The starting design is a 63-residue helical minibinder that rests against the strands and neighboring loops of its target, a cupredoxin-like domain-containing protein from Alicyclobacillus. Nothing here has been measured: the structures and all effects on binding are a model's predictions.

Target sequence: MLRTITSILCLTFLSTAFNHPAVKMSAVANSALVQVVITDKQIRPSFIRAVESEPLKLHIENRGKSIHNLVIPAFYIFTQNLRPGESVDVSFSPEKTGLFDYYSDKNSIPEPALKGKLQVVEK

Starting binder: MSFEEEADEFLRERGYQIDFKRLVAHMDEESRRILLEARREKGSPEALAEFIIEFVKEKLRSQ

The predicted pose of the binder on its target:
Amino acid sequence: MLRTITSILCLTFLSTAFNHPAVKMSAVANSALVQVVITDKQIRPSFIRAVESEPLKLHIENRGKSIHNLVIPAFYIFTQNLRPGESVDVSFSPEKTGLFDYYSDKNSIPEPALKGKLQVVEK
Amino acid sequence: MSFEEEADEFLRERGYQIDFKRLVAHMDEESRRILLEARREKGSPEALAEFIIEFVKEKLRSQ
Repeated sequence: MLRTITSILCLTFLSTAFNHPAVKMSAVANSALVQVVITDKQIRPSFIRAVESEPLKLHIENRGKSIHNLVIPAFYIFTQNLRPGESVDVSFSPEKTGLFDYYSDKNSIPEPALKGKLQVVEK
Repeated sequence: MSFEEEADEFLRERGYQIDFKRLVAHMDEESRRILLEARREKGSPEALAEFIIEFVKEKLRSQ
């Protein structure tokens, strides 16, 4: 019967369930975490803003049908090749300001449309 | 795994996303020679990974 669910759900369901996940998501939703999706046609986002000396975390997923990677040469980020469906996490604190390229490459040659810009601003 | 792949694993374990072959391919000629010499001279993937860490730290400090 529905007795157990009804007892728990009577009034706390509407409040507790909503708040509990939101609290966890708030703790995880740091502004420095960026989801990066690589396809055979592009990298999304094509623009990332970061703050000098603050951690930047990237979750990079290959959703294309070819092997891809992510390179940010100004910060010596050279990920392994990612097969379709693979992902990798990158974390670093950029220590210089400016506008920097990121891309997927083949043999050190950027794939033409698989590019983006990382802007690092002062604190 | 190859020697380079094992070094790349040690780099990742230490928080460095650096693929050795791609690093070498992106460096200027002098730096490429330095990295390839280290590849030949280091007796273990761990020793190569430690060299790469110090190489990158120096490059980042000098920019």

The binder's L23, M27, V56, K59 and L60 gather around target Y76. In its second helix, R22, L23 and H26 lie against target F78, whose backbone hydrogen bonds to the backbone of binder loop residues Q17 and D19. Farther out, binder R12 meets target Q80, and binder Q63 meets target K96.

Each step mutates the parent sequence, meaning the best binder so far, and is judged against it. Only improvements carry forward.

Problem: Binder L60, in the fourth helix, leans on target Y76. What happens with the larger, aromatic L60F?

Solution: Predicted affinity is much lower, and the model cannot place the binder reliably. The ring may be too bulky for the space beside target Y76.

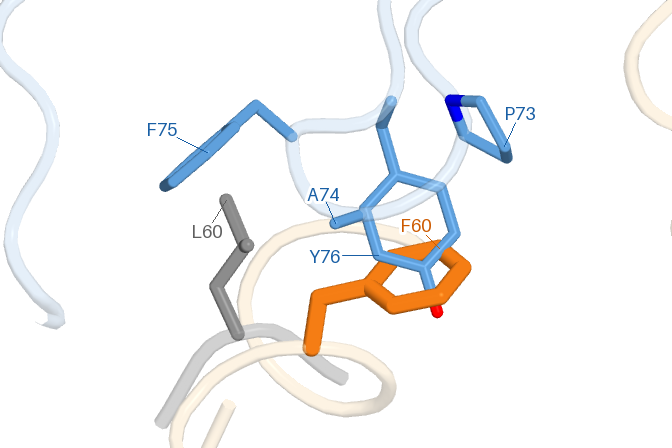
L60F laid onto the parent's pose near target F75 and Y76, with the old side chain gray, the new one orange and target residues blue. Throughout, dashed lines are the polar contacts of just the one model drawn; the discussion ignores those that don't recur across predictions.

Problem: Binder R12, in the first helix, touches and hydrogen bonds to target Q80. How does R12H compare?

Solution: The mutation is predicted to be harmless but brings no gain, so arginine stays. Histidine only grazes target Q80, suggesting that the original hydrogen bond contributes little or that new packing elsewhere compensates.

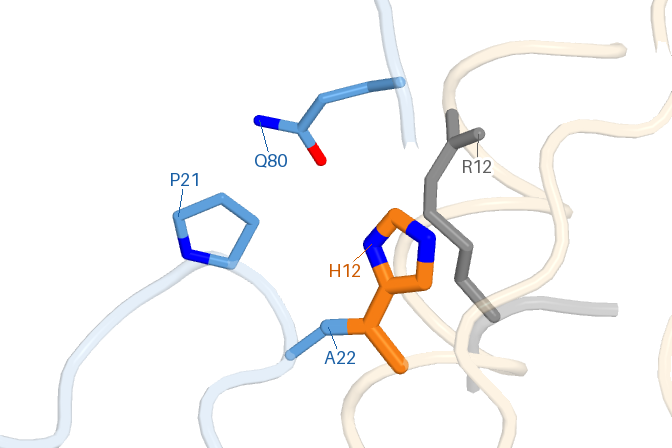
R12H with target P21, A22 and Q80.

Problem: Binder R22 contacts target N69 and F78 and hydrogen bonds to N81 and the T79 backbone, while binder L23 touches target Y76 and F78. What does R22F/L23Y do?

Solution: The predicted effect is strongly negative, with no dependable binding geometry. Lost hydrogen bonds or crowding by the rings could be responsible, but the two mutations cannot be separated.

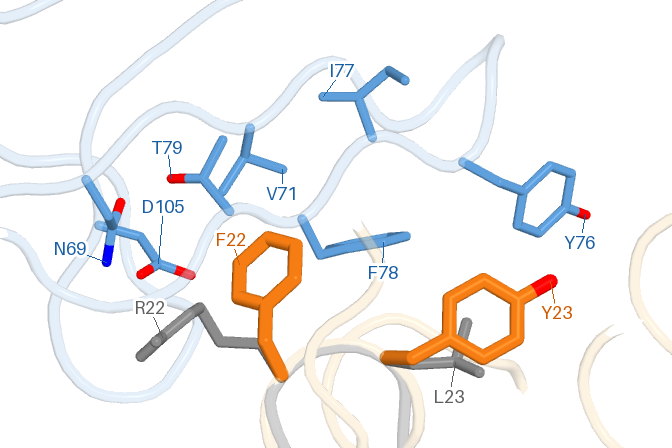
R22F/L23Y laid onto the parent's pose near target N69, Y76, F78 and T79.

Problem: L60A trims the binder leucine beside target Y76 to a methyl group. What follows?

Solution: This is computed to be highly unfavorable, and the binder's placement becomes uncertain. Alanine probably leaves a gap. Together with L60F, this suggests a site suited to leucine's size.

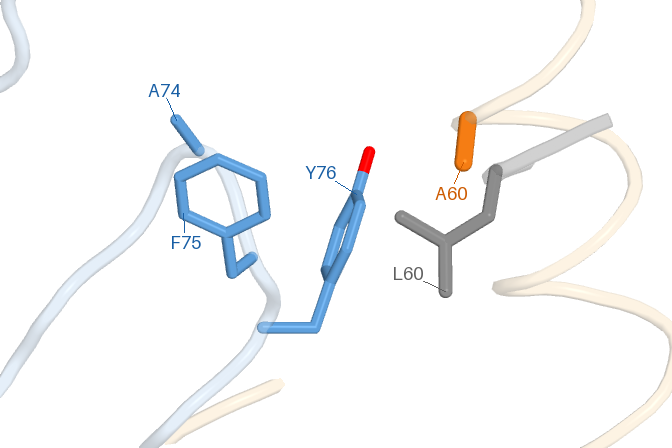
L60A beside target A74, F75 and Y76.

Problem: Binder H26 rests on target F78 and S108 and hydrogen bonds to Y103. How does H26K fare?

Solution: Predicted affinity is lower. Lysine still reaches target F78 and Y103 but leaves S108, the binder shifts, and its R22 loses target N69 and N81. A flexible, charged chain may brace this spot less well than a ring.

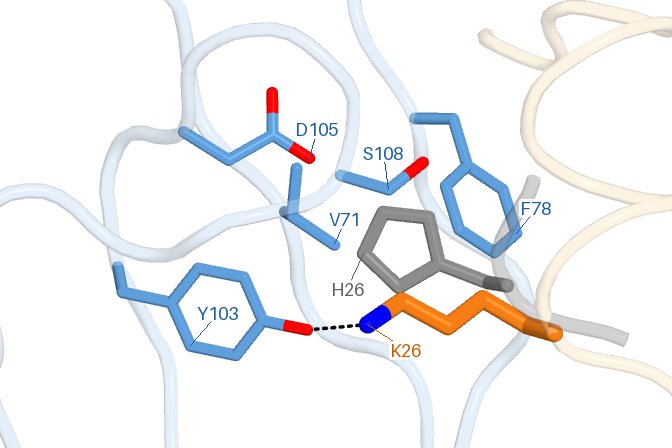
H26K with target F78, Y103 and S108.

Problem: R22F/Q63N replaces the binder arginine beside target N69, F78, T79 and N81, and shortens the terminal glutamine that hydrogen bonds to target K96. What is the result?

Solution: The pair is predicted to be very harmful, and no convincing complex emerges. R22F is a suspect because it also appears in the earlier pair, though neither step isolates it.

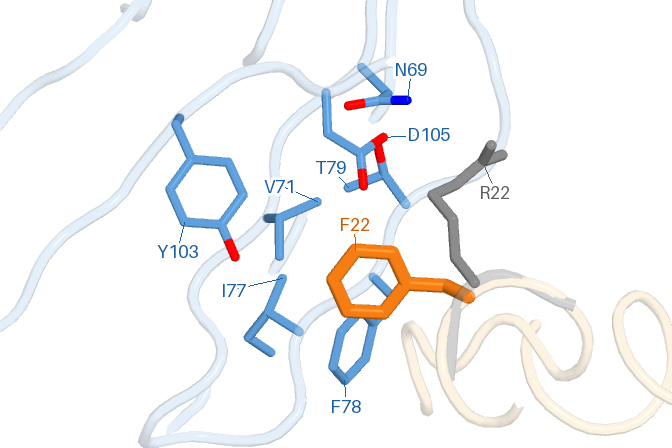
R22F laid onto the parent's pose near target N69, F78, T79 and D105.

Problem: Binder I18, in a loop, only brushes target Y76 and F78, while binder L23 sits against both. What comes of I18M/L23E?

Solution: Predicted affinity is far lower, with no trustworthy placement to inspect. Pressing a charged glutamate against aromatic rings is a plausible cost, although the methionine may contribute too.

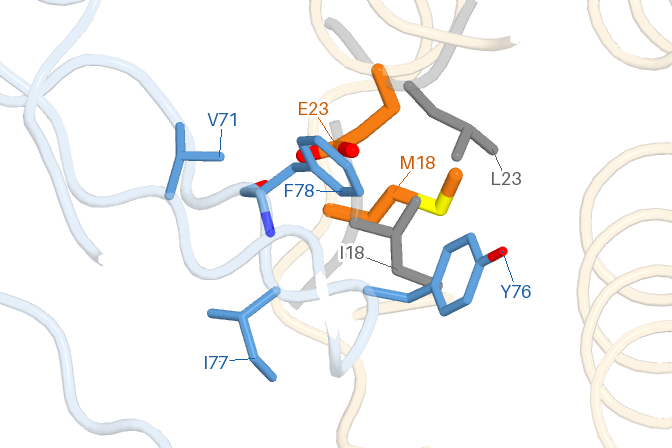
I18M/L23E laid onto the parent's pose near target Y76, I77 and F78.

Problem: R22L/L23V puts smaller, nonpolar side chains at both of these binder positions along target F78. How does the interface respond?

Solution: The change is computed to be strongly unfavorable, leaving the bound arrangement unresolved. Leucine cannot make arginine's side-chain hydrogen bonds, and valine may fall short of target Y76 and F78. Either could matter.

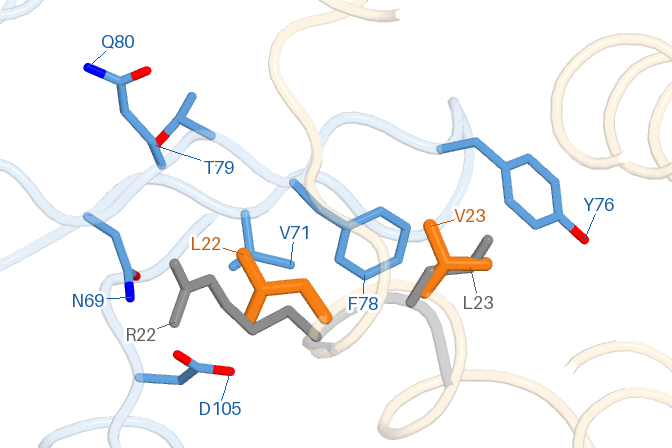
R22L/L23V laid onto the parent's pose near target N69, Y76, F78 and T79.

Problem: What if L60R replaces the binder leucine on target Y76 with a long, positively charged side chain?

Solution: The predicted effect is negative, though milder than for L60F or L60A. Arginine keeps the contact with target Y76 and hydrogen bonds to the F75 backbone. Its carbon stem may partly imitate leucine, while its charge probably suits this oily patch poorly.

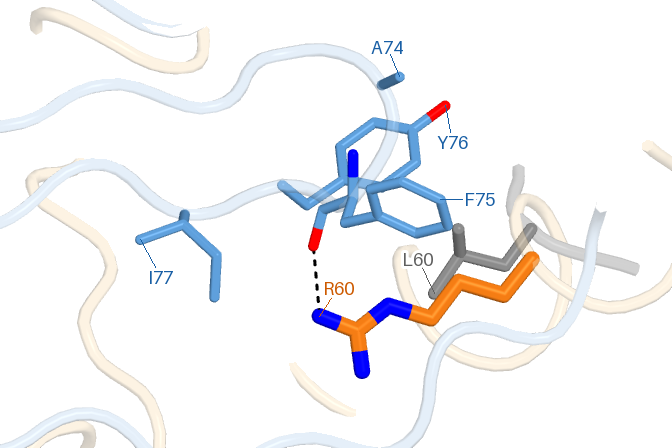
L60R with target A74, F75, Y76 and I77.

Problem: R12Y offers an aromatic ring where the binder's arginine hydrogen bonds to target Q80. Which way does the prediction move?

Solution: Predicted affinity is higher, and R12Y joins the parent sequence. Tyrosine lies against target Q80, while binder Q17 gains contact with target T79 and hydrogen bonds to Q80's backbone and side chain. The ring, larger than histidine's, may hold that glutamine in a useful position.

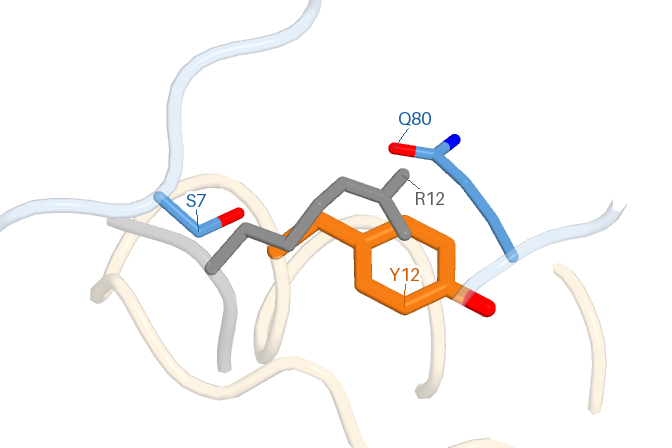
R12Y with target S7 and Q80.

Problem: Binder V56, in the fourth helix, touches target Y76. What difference does the extra carbon of V56I make?

Solution: It is predicted to be very harmful. Isoleucine still meets target Y76, but binder L23 loses that contact, and binder Q17 loses its hydrogen bonds to target Q80. Even a little added bulk seems to disturb the wider fit.

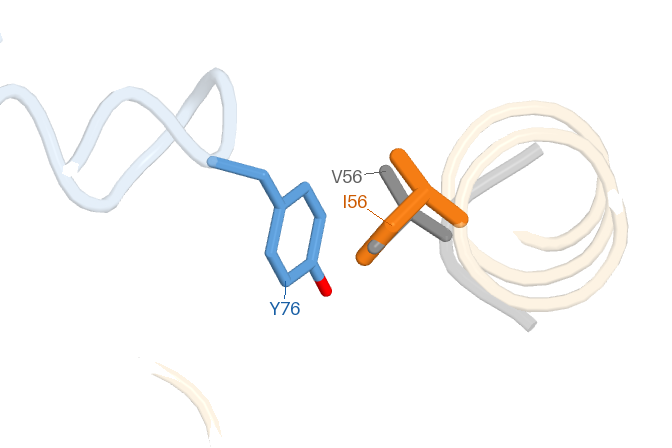
V56I beside target Y76.

Problem: Binder R22 now touches target F78, hydrogen bonds to the T79 backbone and forms a salt bridge with D105. What does R22K bring?

Solution: The predicted effect is positive, so R22K is kept. Lysine gives up the backbone bond but retains the packing and salt bridge. Binder H26 gains a hydrogen bond to target Y103 while leaving P73. A slimmer side chain with the same charge may let its neighbors settle better.

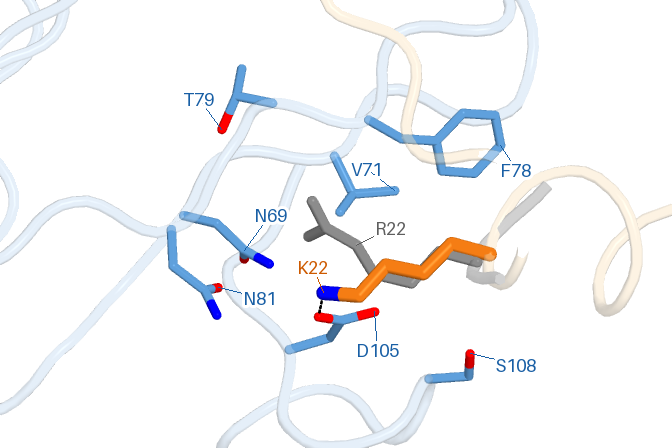
R22K with target F78, T79 and D105.

Problem: V56F puts a ring in place of the binder valine against target Y76. How does that pairing do?

Solution: Predicted affinity is much lower. Phenylalanine contacts target Y76, but the binder moves, losing the hydrogen bonds from its D19 to target F78 and its Q63 to target K96. As with isoleucine, there appears to be too little room.

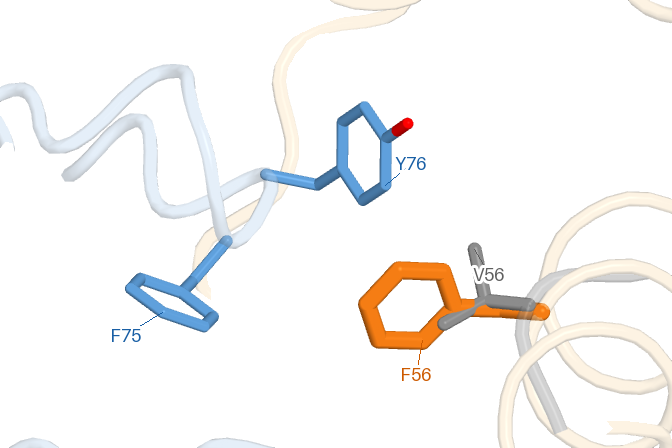
V56F near target F75 and Y76, with the old binder laid onto the new pose.

Problem: H26A removes the binder ring that touches target F78 and S108 and hydrogen bonds to Y103. What is the effect?

Solution: The mutation is computed to be unfavorable. Alanine scarcely reaches target F78, and binder D19 loses its backbone bond to that residue. A methyl group probably covers too little of this surface.

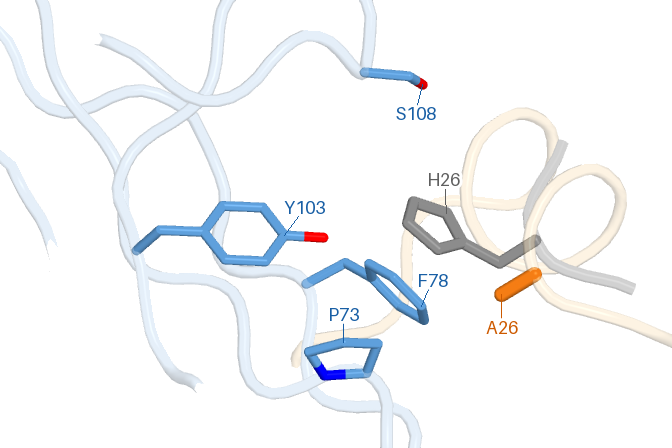
H26A with target P73, F78, Y103 and S108.

Problem: H26I trades the same histidine, with its contacts to target F78, Y103 and S108, for a branched hydrocarbon. How does it compare?

Solution: H26I is predicted to be helpful and enters the parent sequence. Isoleucine spans target P73, Y76 and F78, and this nonpolar packing apparently outweighs the lost bond to Y103. Binder D19's backbone bond disappears here too, so that loss alone is unlikely to explain alanine's result.

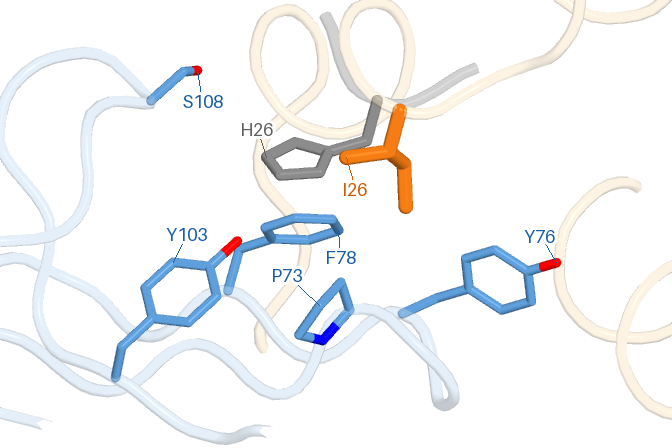
H26I with target P73, Y76, F78, Y103 and S108.

Problem: Binder D8 and F20, in the first and second helices, make no lasting contact with the target. What does D8N/F20Y do?

Solution: Predicted affinity is higher, and both mutations carry forward. Neither new residue steadily touches the target, though binder I18 gains a backbone hydrogen bond with target F78. The effect may be indirect, and the contacts do not reveal how it arises or which mutation matters.

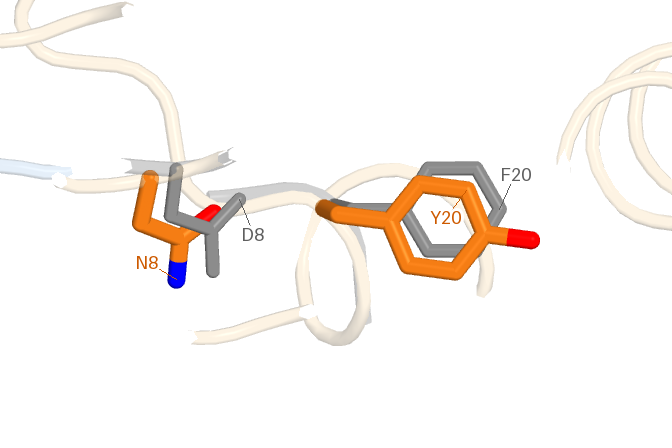
D8N/F20Y, with no target residue near enough to be drawn.

Problem: Binder L23 lies against target Y76 and F78. What happens when L23K supplies a longer chain ending in an amine?

Solution: The predicted effect is sharply negative, and the model finds no clear way to seat the binder. Burying a charge is the likely penalty, consistent with the earlier pair containing L23E.

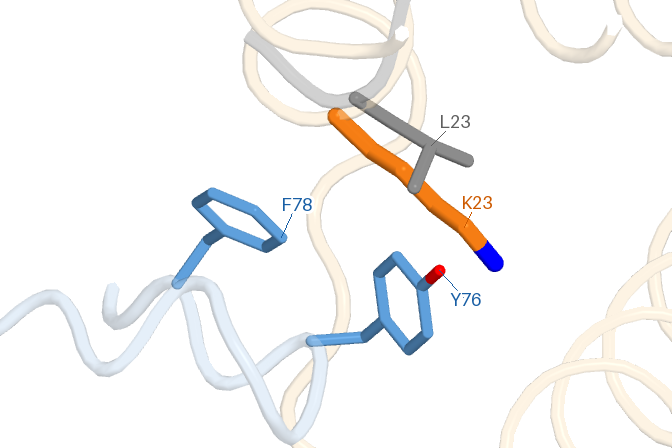
L23K laid onto the parent's pose beside target Y76 and F78.

Problem: Binder Q63 touches and hydrogen bonds to target K96. How does Q63A fare?

Solution: Predicted affinity is essentially unchanged, and the parent sequence keeps glutamine. Alanine has no persistent target contact, suggesting that this bond at the chain's end is worth little, perhaps because water competes for it.

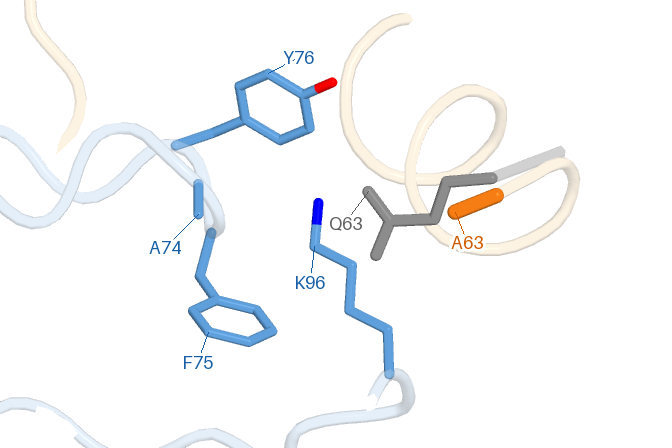
Q63A with target A74, F75, Y76 and K96.

Problem: Binder I26 covers target P73, Y76 and F78. What follows from I26T, which keeps the branching in a smaller side chain with a hydroxyl?

Solution: The swap is computed to be unfavorable, so isoleucine stays. Threonine retains only the contact with target F78, supporting the idea that this position benefits from nonpolar bulk.

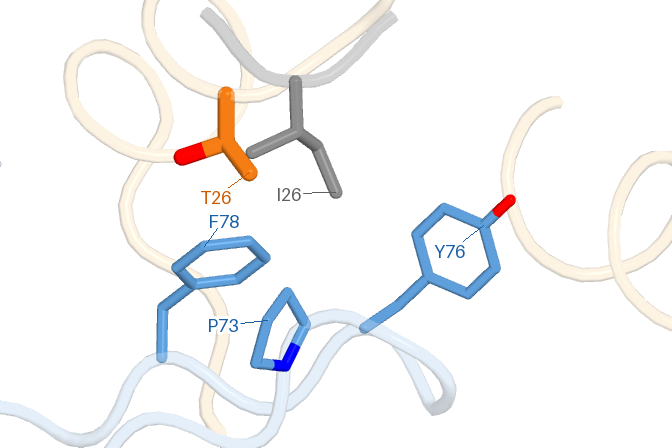
I26T with target P73, Y76 and F78.

The best design carries D8N/R12Y/F20Y/R22K/H26I. Its predicted affinity is far higher than the starting design's, and its interface is modelled with confidence.

Final binder: MSFEEEANEFLYERGYQIDYKKLVAIMDEESRRILLEARREKGSPEALAEFIIEFVKEKLRSQ

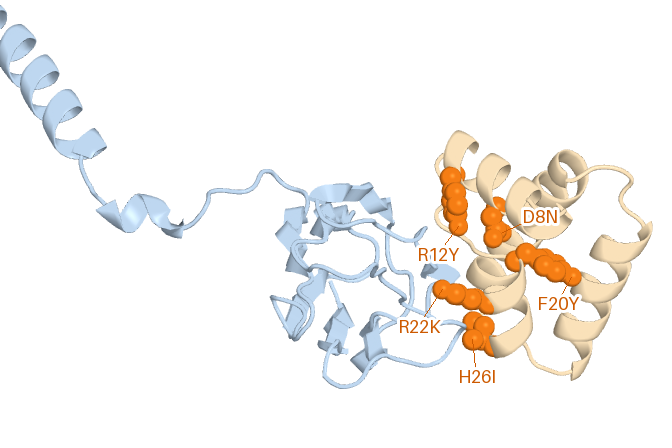
The whole final complex, with the target pale blue, the binder pale orange and the side chains of D8N/R12Y/F20Y/R22K/H26I as orange spheres.

Against this target, the predictions favor a closely fitted nonpolar surface around its Y76 and F78. On the binder, that means leucine at 23 and 60, valine at 56 and isoleucine at 26, which also reaches target P73. Binder M27 and K59 touch target Y76 as well, but their alternatives are untested.

Around that core, the predictions favor lysine at binder position 22, paired with target D105, and tyrosine at 12, against target Q80. The binder's Q17 and I18 hold target F78 through backbone hydrogen bonds. Binder N8 and Y20 are favored as a pair despite lacking steady target contacts, while the Q63 side chain appears dispensable.

The changes to avoid, by these predictions, are a charge at binder position 23, extra bulk at 56, a much smaller, aromatic or charged residue at 60, and a small side chain or lysine at 26. Nonpolar residues at 22 also look risky, though they appear only alongside other mutations.